Shaping a helical minibinder against ribosomal protein bL21

The surface covered by this binder is a patch of beta strands and neighbouring loops on bL21, a protein of the bacterial large ribosomal subunit, here from the Terrabacteria group. The patch mixes aromatic and aliphatic side chains with polar groups and exposed backbone.

The target sequence, which may be a single domain of the protein: MYAIIETGGKQIKVVEGQEIYVEKVTADVNESVTFDKVLFIGGDDVKVGAPLIDGATVTAKVEKHGRQKKIDVHKFKPKKNYHRKQGHRQPYTKLVIDKINA

The starting design, a helical minibinder of 75 residues: GEEEEEEEEEEEEEENRLLRAMVRDAARLLREYKRRGNRREMRRTARNAIRIFRRAFGHNAEEDVRVLERIVREQ

In silico complex, binder last:
């Protein structure tokens, strides 16, 4: 069973036990977070949101908070559309998916 | 570098596998509605699934959403 959730303006596929990275949330490490914006449930029992699935949630536990690593520019070949991401360290939260409540 | 290109290719492959799985699952649900004679819910579900797939996958979803549209149009 998997779900598609929406958080921070992004759609993220999740399965129970998976580690995911999202935009920083305010919960403390080891606290539970509940995502109530579930768009799609897949697997044996399929549900499609309109656009959200009423009553569906995904719970996760905060593993840590951090900032994204800076890419070492001296060792890569530049691409035309890649020039904008250098030096940007986006805050994030690492979560472990606990349960998909469909 | 080569590591970045490999990571990008792996992410695209995983995304395509997810899209195909989601389309397959949605199609199964649409066909179930059709089998039960519930064409109103079939059409509604298809519209919502297509919206979700387009939001999540952008232009990459266009070939796959046509599968769902075909199911809706067919007897």
């Amino acid at each position: 069973m998997y779900a598609i959730i929406e958080t921070g303006g992004k759609q993220i596929k999740v399965v129970e036990g998976q580690e995911i990275y999202v935009e920083k949330v305010t919960a403390d490490v080891n606290e539970s977070v509940t995502f109530d914006k579930v768009l799609f449930i897949g697997g044996d029992d399929v549900k499609v949101g309109a656009p959200l699935i009423d009553g569906a949630t995904v719970t996760a536990k905060v593993e840590k908070h951090g900032r994204q690593k800076k890419i070492d520019v001296h060792k890569f070949k530049p691409k035309k559309n890649y020039h904008r991401k250098q030096g940007h360290r986006q805050p994030y939260t690492k979560l472990v998916i606990d349960k998909i409540n469909a | 570098g080569e590591e970045e290109e490999e990571e990008e290719e792996e992410e695209e492959e995983e995304e395509n596998r997810l899209l195909r799985a989601m389309v397959r699952d949605a199609a199964r649900l649409l066909r179930e509605y059709k089998r039960r004679g519930n064409r109103r819910e079939m059409r509604r579900t298809a519209r919502n699934a297509i919206r979700i797939f387009r939001r999540a996958f952008g232009h990459n979803a266009e070939e796959d959403v046509r599968v769902l549209e075909r199911i809706v149009r067919e007897q």

All structures and outcomes here are computed, and none has been checked by experiment.

At the start, the binder's first helix runs across the target's Tyr2, Ile4, Lys13 and Phe40 to the loop carrying Gly43 and Val46. Its second helix meets the target's Glu6, Gln11, Leu39 and Phe40, and the stretch from Val48 to Ala50. Each variant is made from the working design, meaning the best so far, and compared with it.

The first variant combines N48L and F53W in the second helix, where Asn48 rests against the target's Ala50 and Phe53 against its Phe40. It is a poorer predicted binder and is set aside. Leu48 still reaches Ala50, but Trp53 has no stable partner on the target and the binder shifts position. The larger indole ring may not fit where the phenyl ring sits.

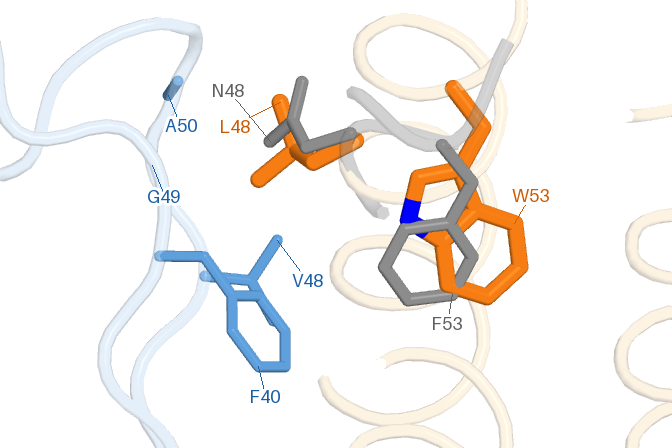
N48L and F53W beside the target's Phe40 and Ala50, with old side chains in gray, new ones in orange and target residues in blue. Here and below, any dashes link polar atoms that lie close in one sampled model; some don't hold up in repeat predictions, and the text doesn't count them.

The same neighbours of Ala50 and Phe40 next receive N48H and F53Y. This too gives a poorer predicted binder. His48 touches the target's Gly49 as well as Ala50, and Tyr53 stays against Phe40, so no lost contact explains the result. One possibility is that tyrosine's hydroxyl is costly to bury among nonpolar groups.

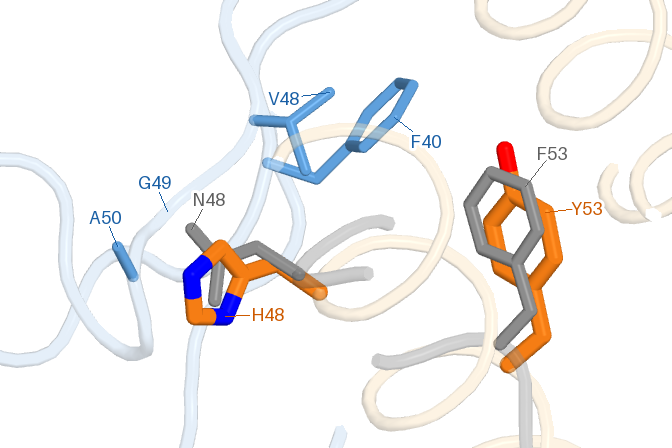
N48H and F53Y with the target's Phe40, Gly49 and Ala50.

M22L and L29A alter the first helix. Met22 lies among the target's Tyr2, Ile4 and Phe40, while Leu29 leans on its Val46. The result is a poorer predicted binder, although both new residues keep the same partners. Branched leucine may follow the surface less closely than flexible methionine, and alanine probably covers less of Val46.

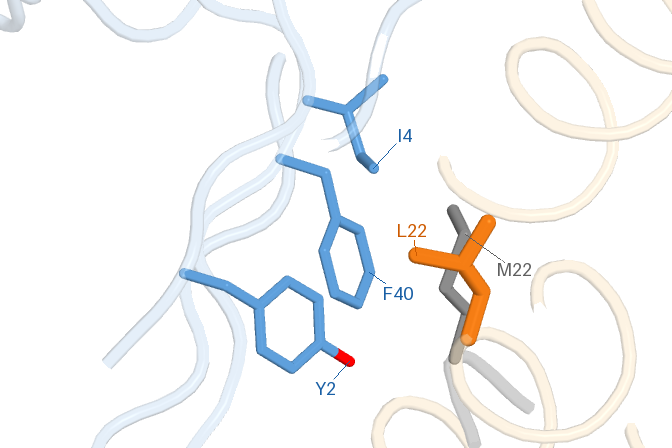
M22L among the target's Tyr2, Ile4 and Phe40.

E9A and E69Y replace glutamates in the first and third helices, neither in steady contact with the target. This variant is a better predicted binder and becomes the working design. Ala9 and Tyr69 also stay out of the interface, so contacts do not explain the gain. Alanine's preference for helices, or less repulsion within the long glutamate run, could contribute, but the two substitutions cannot be separated.

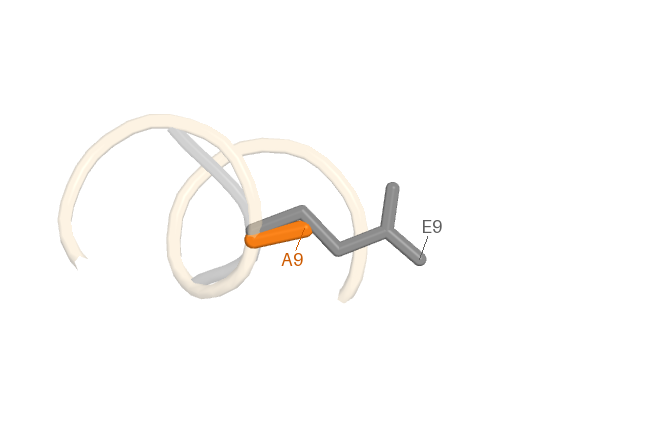
E9A, with the old binder laid onto the new pose and no target residue near enough to draw.

L19I and E32R change two first-helix residues that have no lasting contact with the target. Together they make a poorer predicted binder. Ile19 finds no partner, Arg32 only grazes the target's Asp44, and the binder moves, with its Ile52 now against the target's Gly49. Any attraction between arginine and aspartate seems too weak to help, and beta-branched isoleucine generally suits a helix less well than leucine.

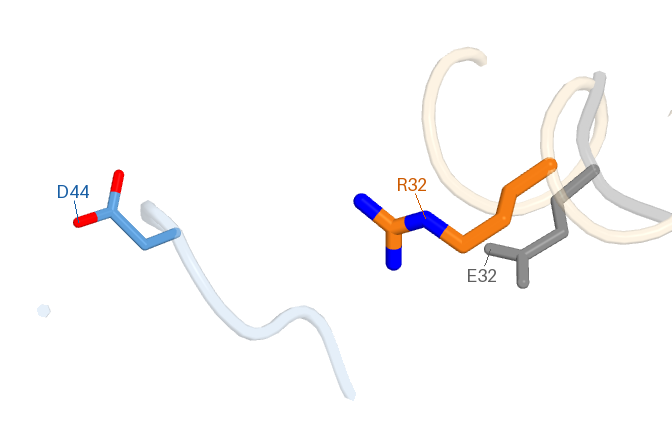
E32R near the target's Asp44.

Next come A26L and F57L. Ala26 in the first helix just brushes the target's Phe40 and Val46, and Phe57 in the second lies against its Lys13. The variant is a far poorer predicted binder. Leu26 makes only a glancing contact with the target's Val48, the binder's Ala49 loses its hold on that valine, and Leu57 leaves Lys13. Crowding at position 26 and the loss of a broad ring at 57 are both plausible causes.

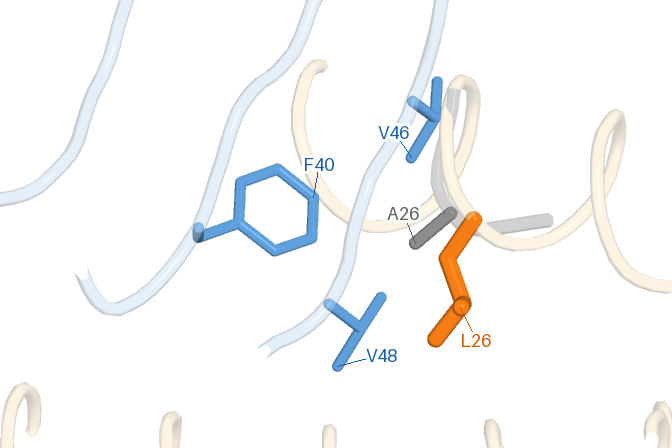
A26L with the target's Phe40, Val46 and Val48.

E4D and D25E each exchange one acid for the other. Glu4 has no regular target partner, whereas Asp25 hydrogen bonds to the target's Tyr2 and Gly43 backbone and touches Val46. A far poorer predicted binder results. Glu25 retains those interactions and the binder's Asn48 gains contact with Gly49, but its Arg28 loses a hydrogen bond to the Gly43 backbone. The extra methylene may upset a closely spaced polar network, though Asp4, still off the interface, could also weaken the helix.

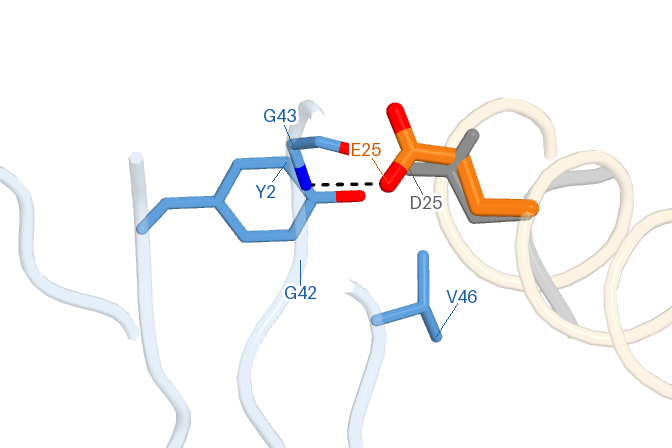
D25E with the target's Tyr2, Gly43 and Val46, the old binder laid onto the new pose.

N48L returns, now with R55S. Asn48 touches the target's Ala50, and Arg55 forms a salt bridge with its Glu6 while resting on Gln11. Predicted binding is about the same, so the working design stays. Leu48 keeps Ala50, and Ser55 gives up the salt bridge but remains against Gln11 and hydrogen bonds to it. Unless the two effects cancel, both substitutions are tolerated, which points to tryptophan as the likelier problem in the first variant.

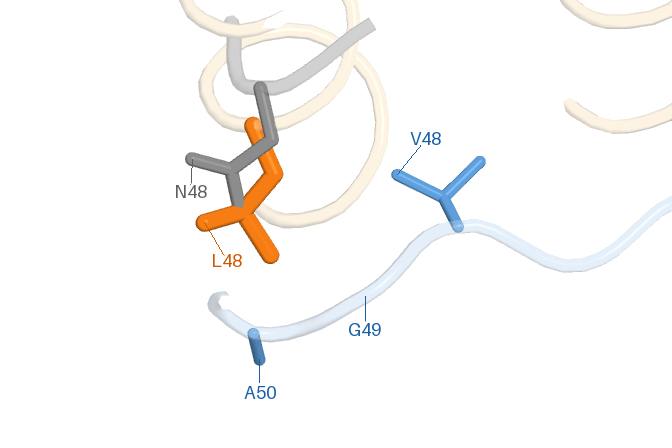
N48L beside the target's Val48, Gly49 and Ala50.

E14R and Y33L fall in the first helix, at positions with no steady target contact. The pair yields a better predicted binder and is carried forward alongside E9A and E69Y. Neither Arg14 nor Leu33 engages the target, so the reason is not evident from the contacts. An arginine at the end of the acidic run might stabilise the helix by pairing with nearby glutamates, but Leu33 could matter just as much.

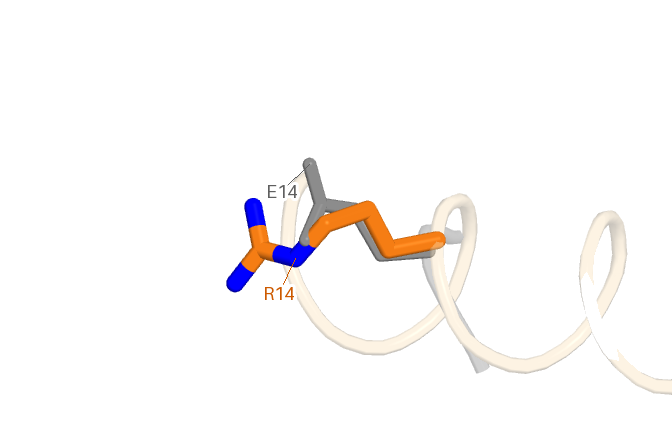
E14R, with no target residue close enough to be drawn.

M22A and I52A shorten a side chain on each contacting helix. Met22 touches the target's Tyr2, Ile4 and Phe40, and Ile52 now sits against its Ile4 and Leu39. This is a far poorer predicted binder. Ala22 reaches only Phe40, and Ala52 scarcely meets Leu39. The binder settles differently, gaining some contacts through Leu18 and Asp25 but losing others, including the salt bridge from its Glu15 to the target's Lys13. The alanines probably leave the hydrophobic centre underfilled.

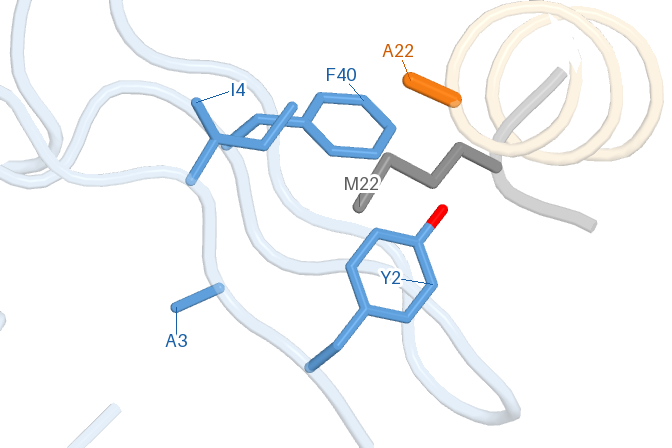
M22A with the target's Tyr2, Ile4 and Phe40.

E15Y and A21L act on the first helix, where Glu15 makes that salt bridge and Ala21 meets the target's Tyr2 through both close packing and a backbone hydrogen bond. The variant comes out a poorer predicted binder. Tyr15 only skims the target's Gln11, and Leu21 touches Tyr2 without the hydrogen bond. Some contacts form elsewhere, but the binder's Ile52 and Phe53 both leave Ile4. Losing the charge pair and adding bulk beside Tyr2 may each play a part.

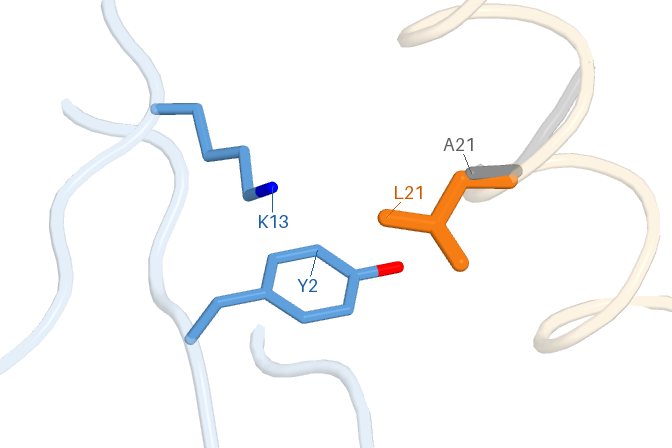
A21L with the target's Tyr2 and Lys13, the old binder laid onto the new pose.

A26Q is paired with F53Y. Ala26 lightly touches the target's Phe40 and Val46, while Phe53 lies on its Ile4 and Phe40. The outcome is a far poorer predicted binder, with no reliable placement on the target from which to read new contacts. Both substitutions would add size and polarity around Phe40, where there may be little room and few hydrogen-bond partners.

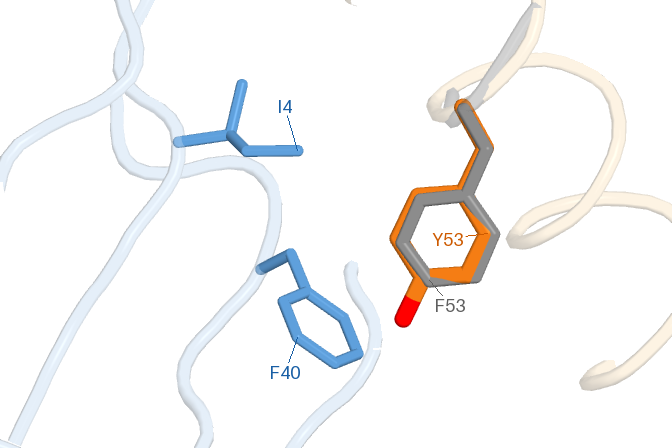
F53Y with the target's Ile4 and Phe40, the variant laid onto the earlier design's pose.

R28N and F57E replace the arginine that bonds to the target's Gly43 backbone and the ring that rests on its Lys13. They produce a poorer predicted binder. Neither new residue holds a target contact, and although the binder's Leu19 and Met22 pick up Lys13, its second helix loses contacts with Ile4 and Val48. Asparagine is probably too short to reach the loop. Glu57 forms no salt bridge with Lys13, a reminder that nearby opposite charges need not pair.

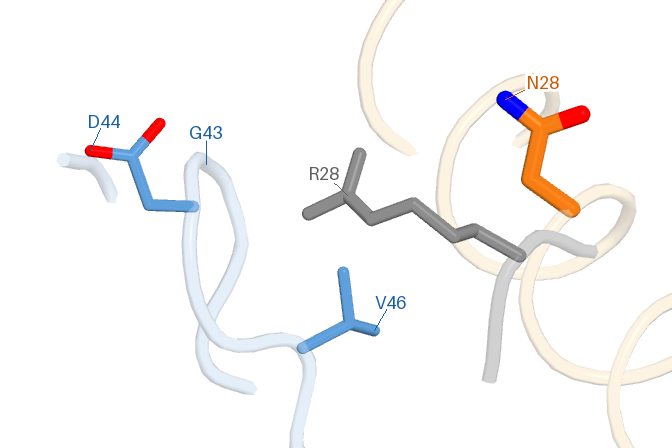
R28N near the target's Gly43, Asp44 and Val46.

A21M and A26L enlarge two first-helix alanines, one against the target's Tyr2 and the other at the fringe of Phe40 and Val46. Again the variant is a poorer predicted binder. Met21 preserves both kinds of interaction with Tyr2, while Leu26 only grazes the target's Val48. The binder's Leu18 comes away from Val15, and its Phe53 from Ile4. Every variant that enlarges position 26 has fared badly, suggesting limited space, although none changes it alone.

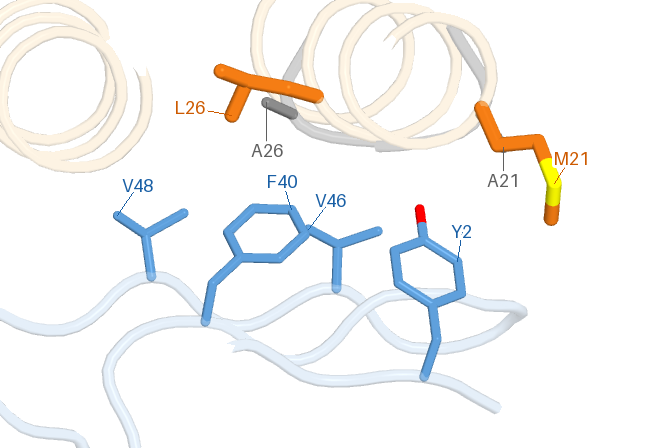
A21M and A26L with the target's Tyr2, Phe40, Val46 and Val48.

L29M and T45I face the target's loop, where Leu29 touches Val46 and Thr45 touches Val48. The variant is a comparable predicted binder, and the working design is kept. Met29 and Ile45 retain the same partners, so these valines appear to accept more than one shape of side chain.

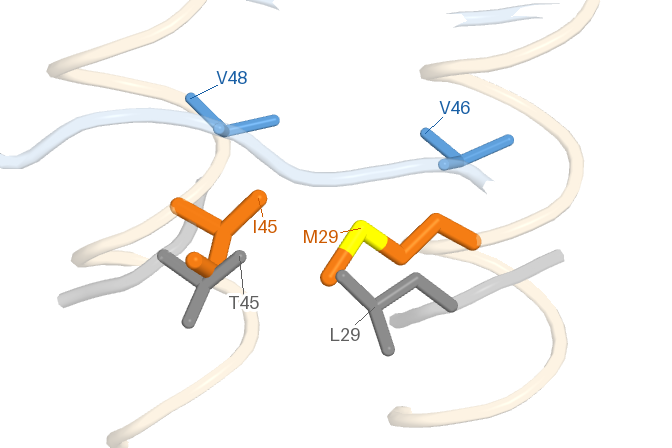
L29M and T45I beside the target's Val46 and Val48.

E15N and A21S put small polar residues in place of the glutamate paired with the target's Lys13 and the alanine against its Tyr2. What emerges is a far poorer predicted binder. Asn15 hardly reaches Lys13, and Ser21 keeps the backbone hydrogen bond but no longer nestles against Tyr2. The binder's Met22 gains a backbone hydrogen bond to Tyr2, while its Leu18 loses Val15 and its Ala56 loses Ile4. The missing charge pair and the lost nonpolar contact are both likely contributors.

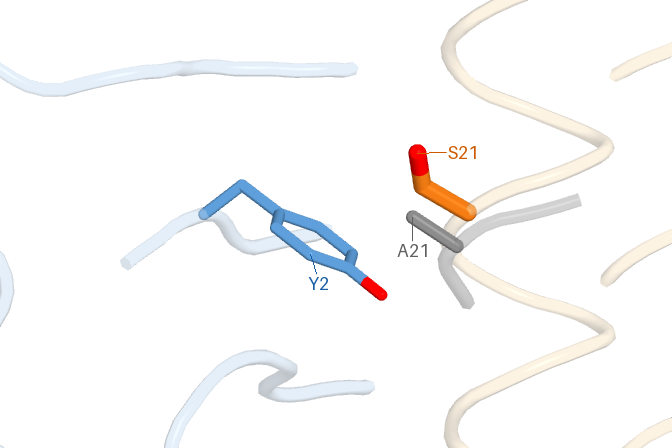
A21S next to the target's Tyr2.

The best design overall carries E9A, E14R, Y33L and E69Y: GEEEEEEEAEEEERENRLLRAMVRDAARLLRELKRRGNRREMRRTARNAIRIFRRAFGHNAEEDVRVLYRIVREQ

It is a far better predicted binder than the starting design, and its interface is modelled with confidence. None of its substitutions makes a steady contact with the target, so their benefit is presumably indirect.

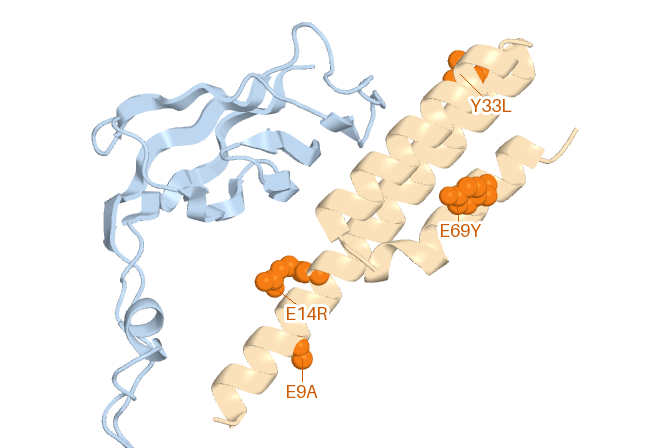
The final complex, with the target in pale blue, the binder in pale orange and side chains that differ from the start as orange spheres.

For this target, the predictions favor a well-filled hydrophobic centre. The binder's Leu18, Met22, Ile52 and Phe53 cover the target's Tyr2, Ile4, Val15, Leu39 and Phe40, with small alanines at binder positions 21, 26, 49 and 56 alongside. Around that centre, they favor a short acid at binder position 25 for Tyr2 and the Gly43 backbone, a long hydrogen-bond donor at 28 for the same backbone, and an acid at 15 plus an aromatic ring at 57 for Lys13. Binder positions 29, 45, 48 and 55 look more permissive, accepting methionine, isoleucine, leucine and serine respectively.

Because the substitutions come in pairs, these preferences are inferences. With that caution, the predictions argue against trimming Met22 and Ile52, enlarging Ala21 or Ala26, putting tyrosine or tryptophan at 53, or giving up the partners of the target's Lys13 and Gly43. They favor keeping the contact face intact and seeking gains at positions away from it.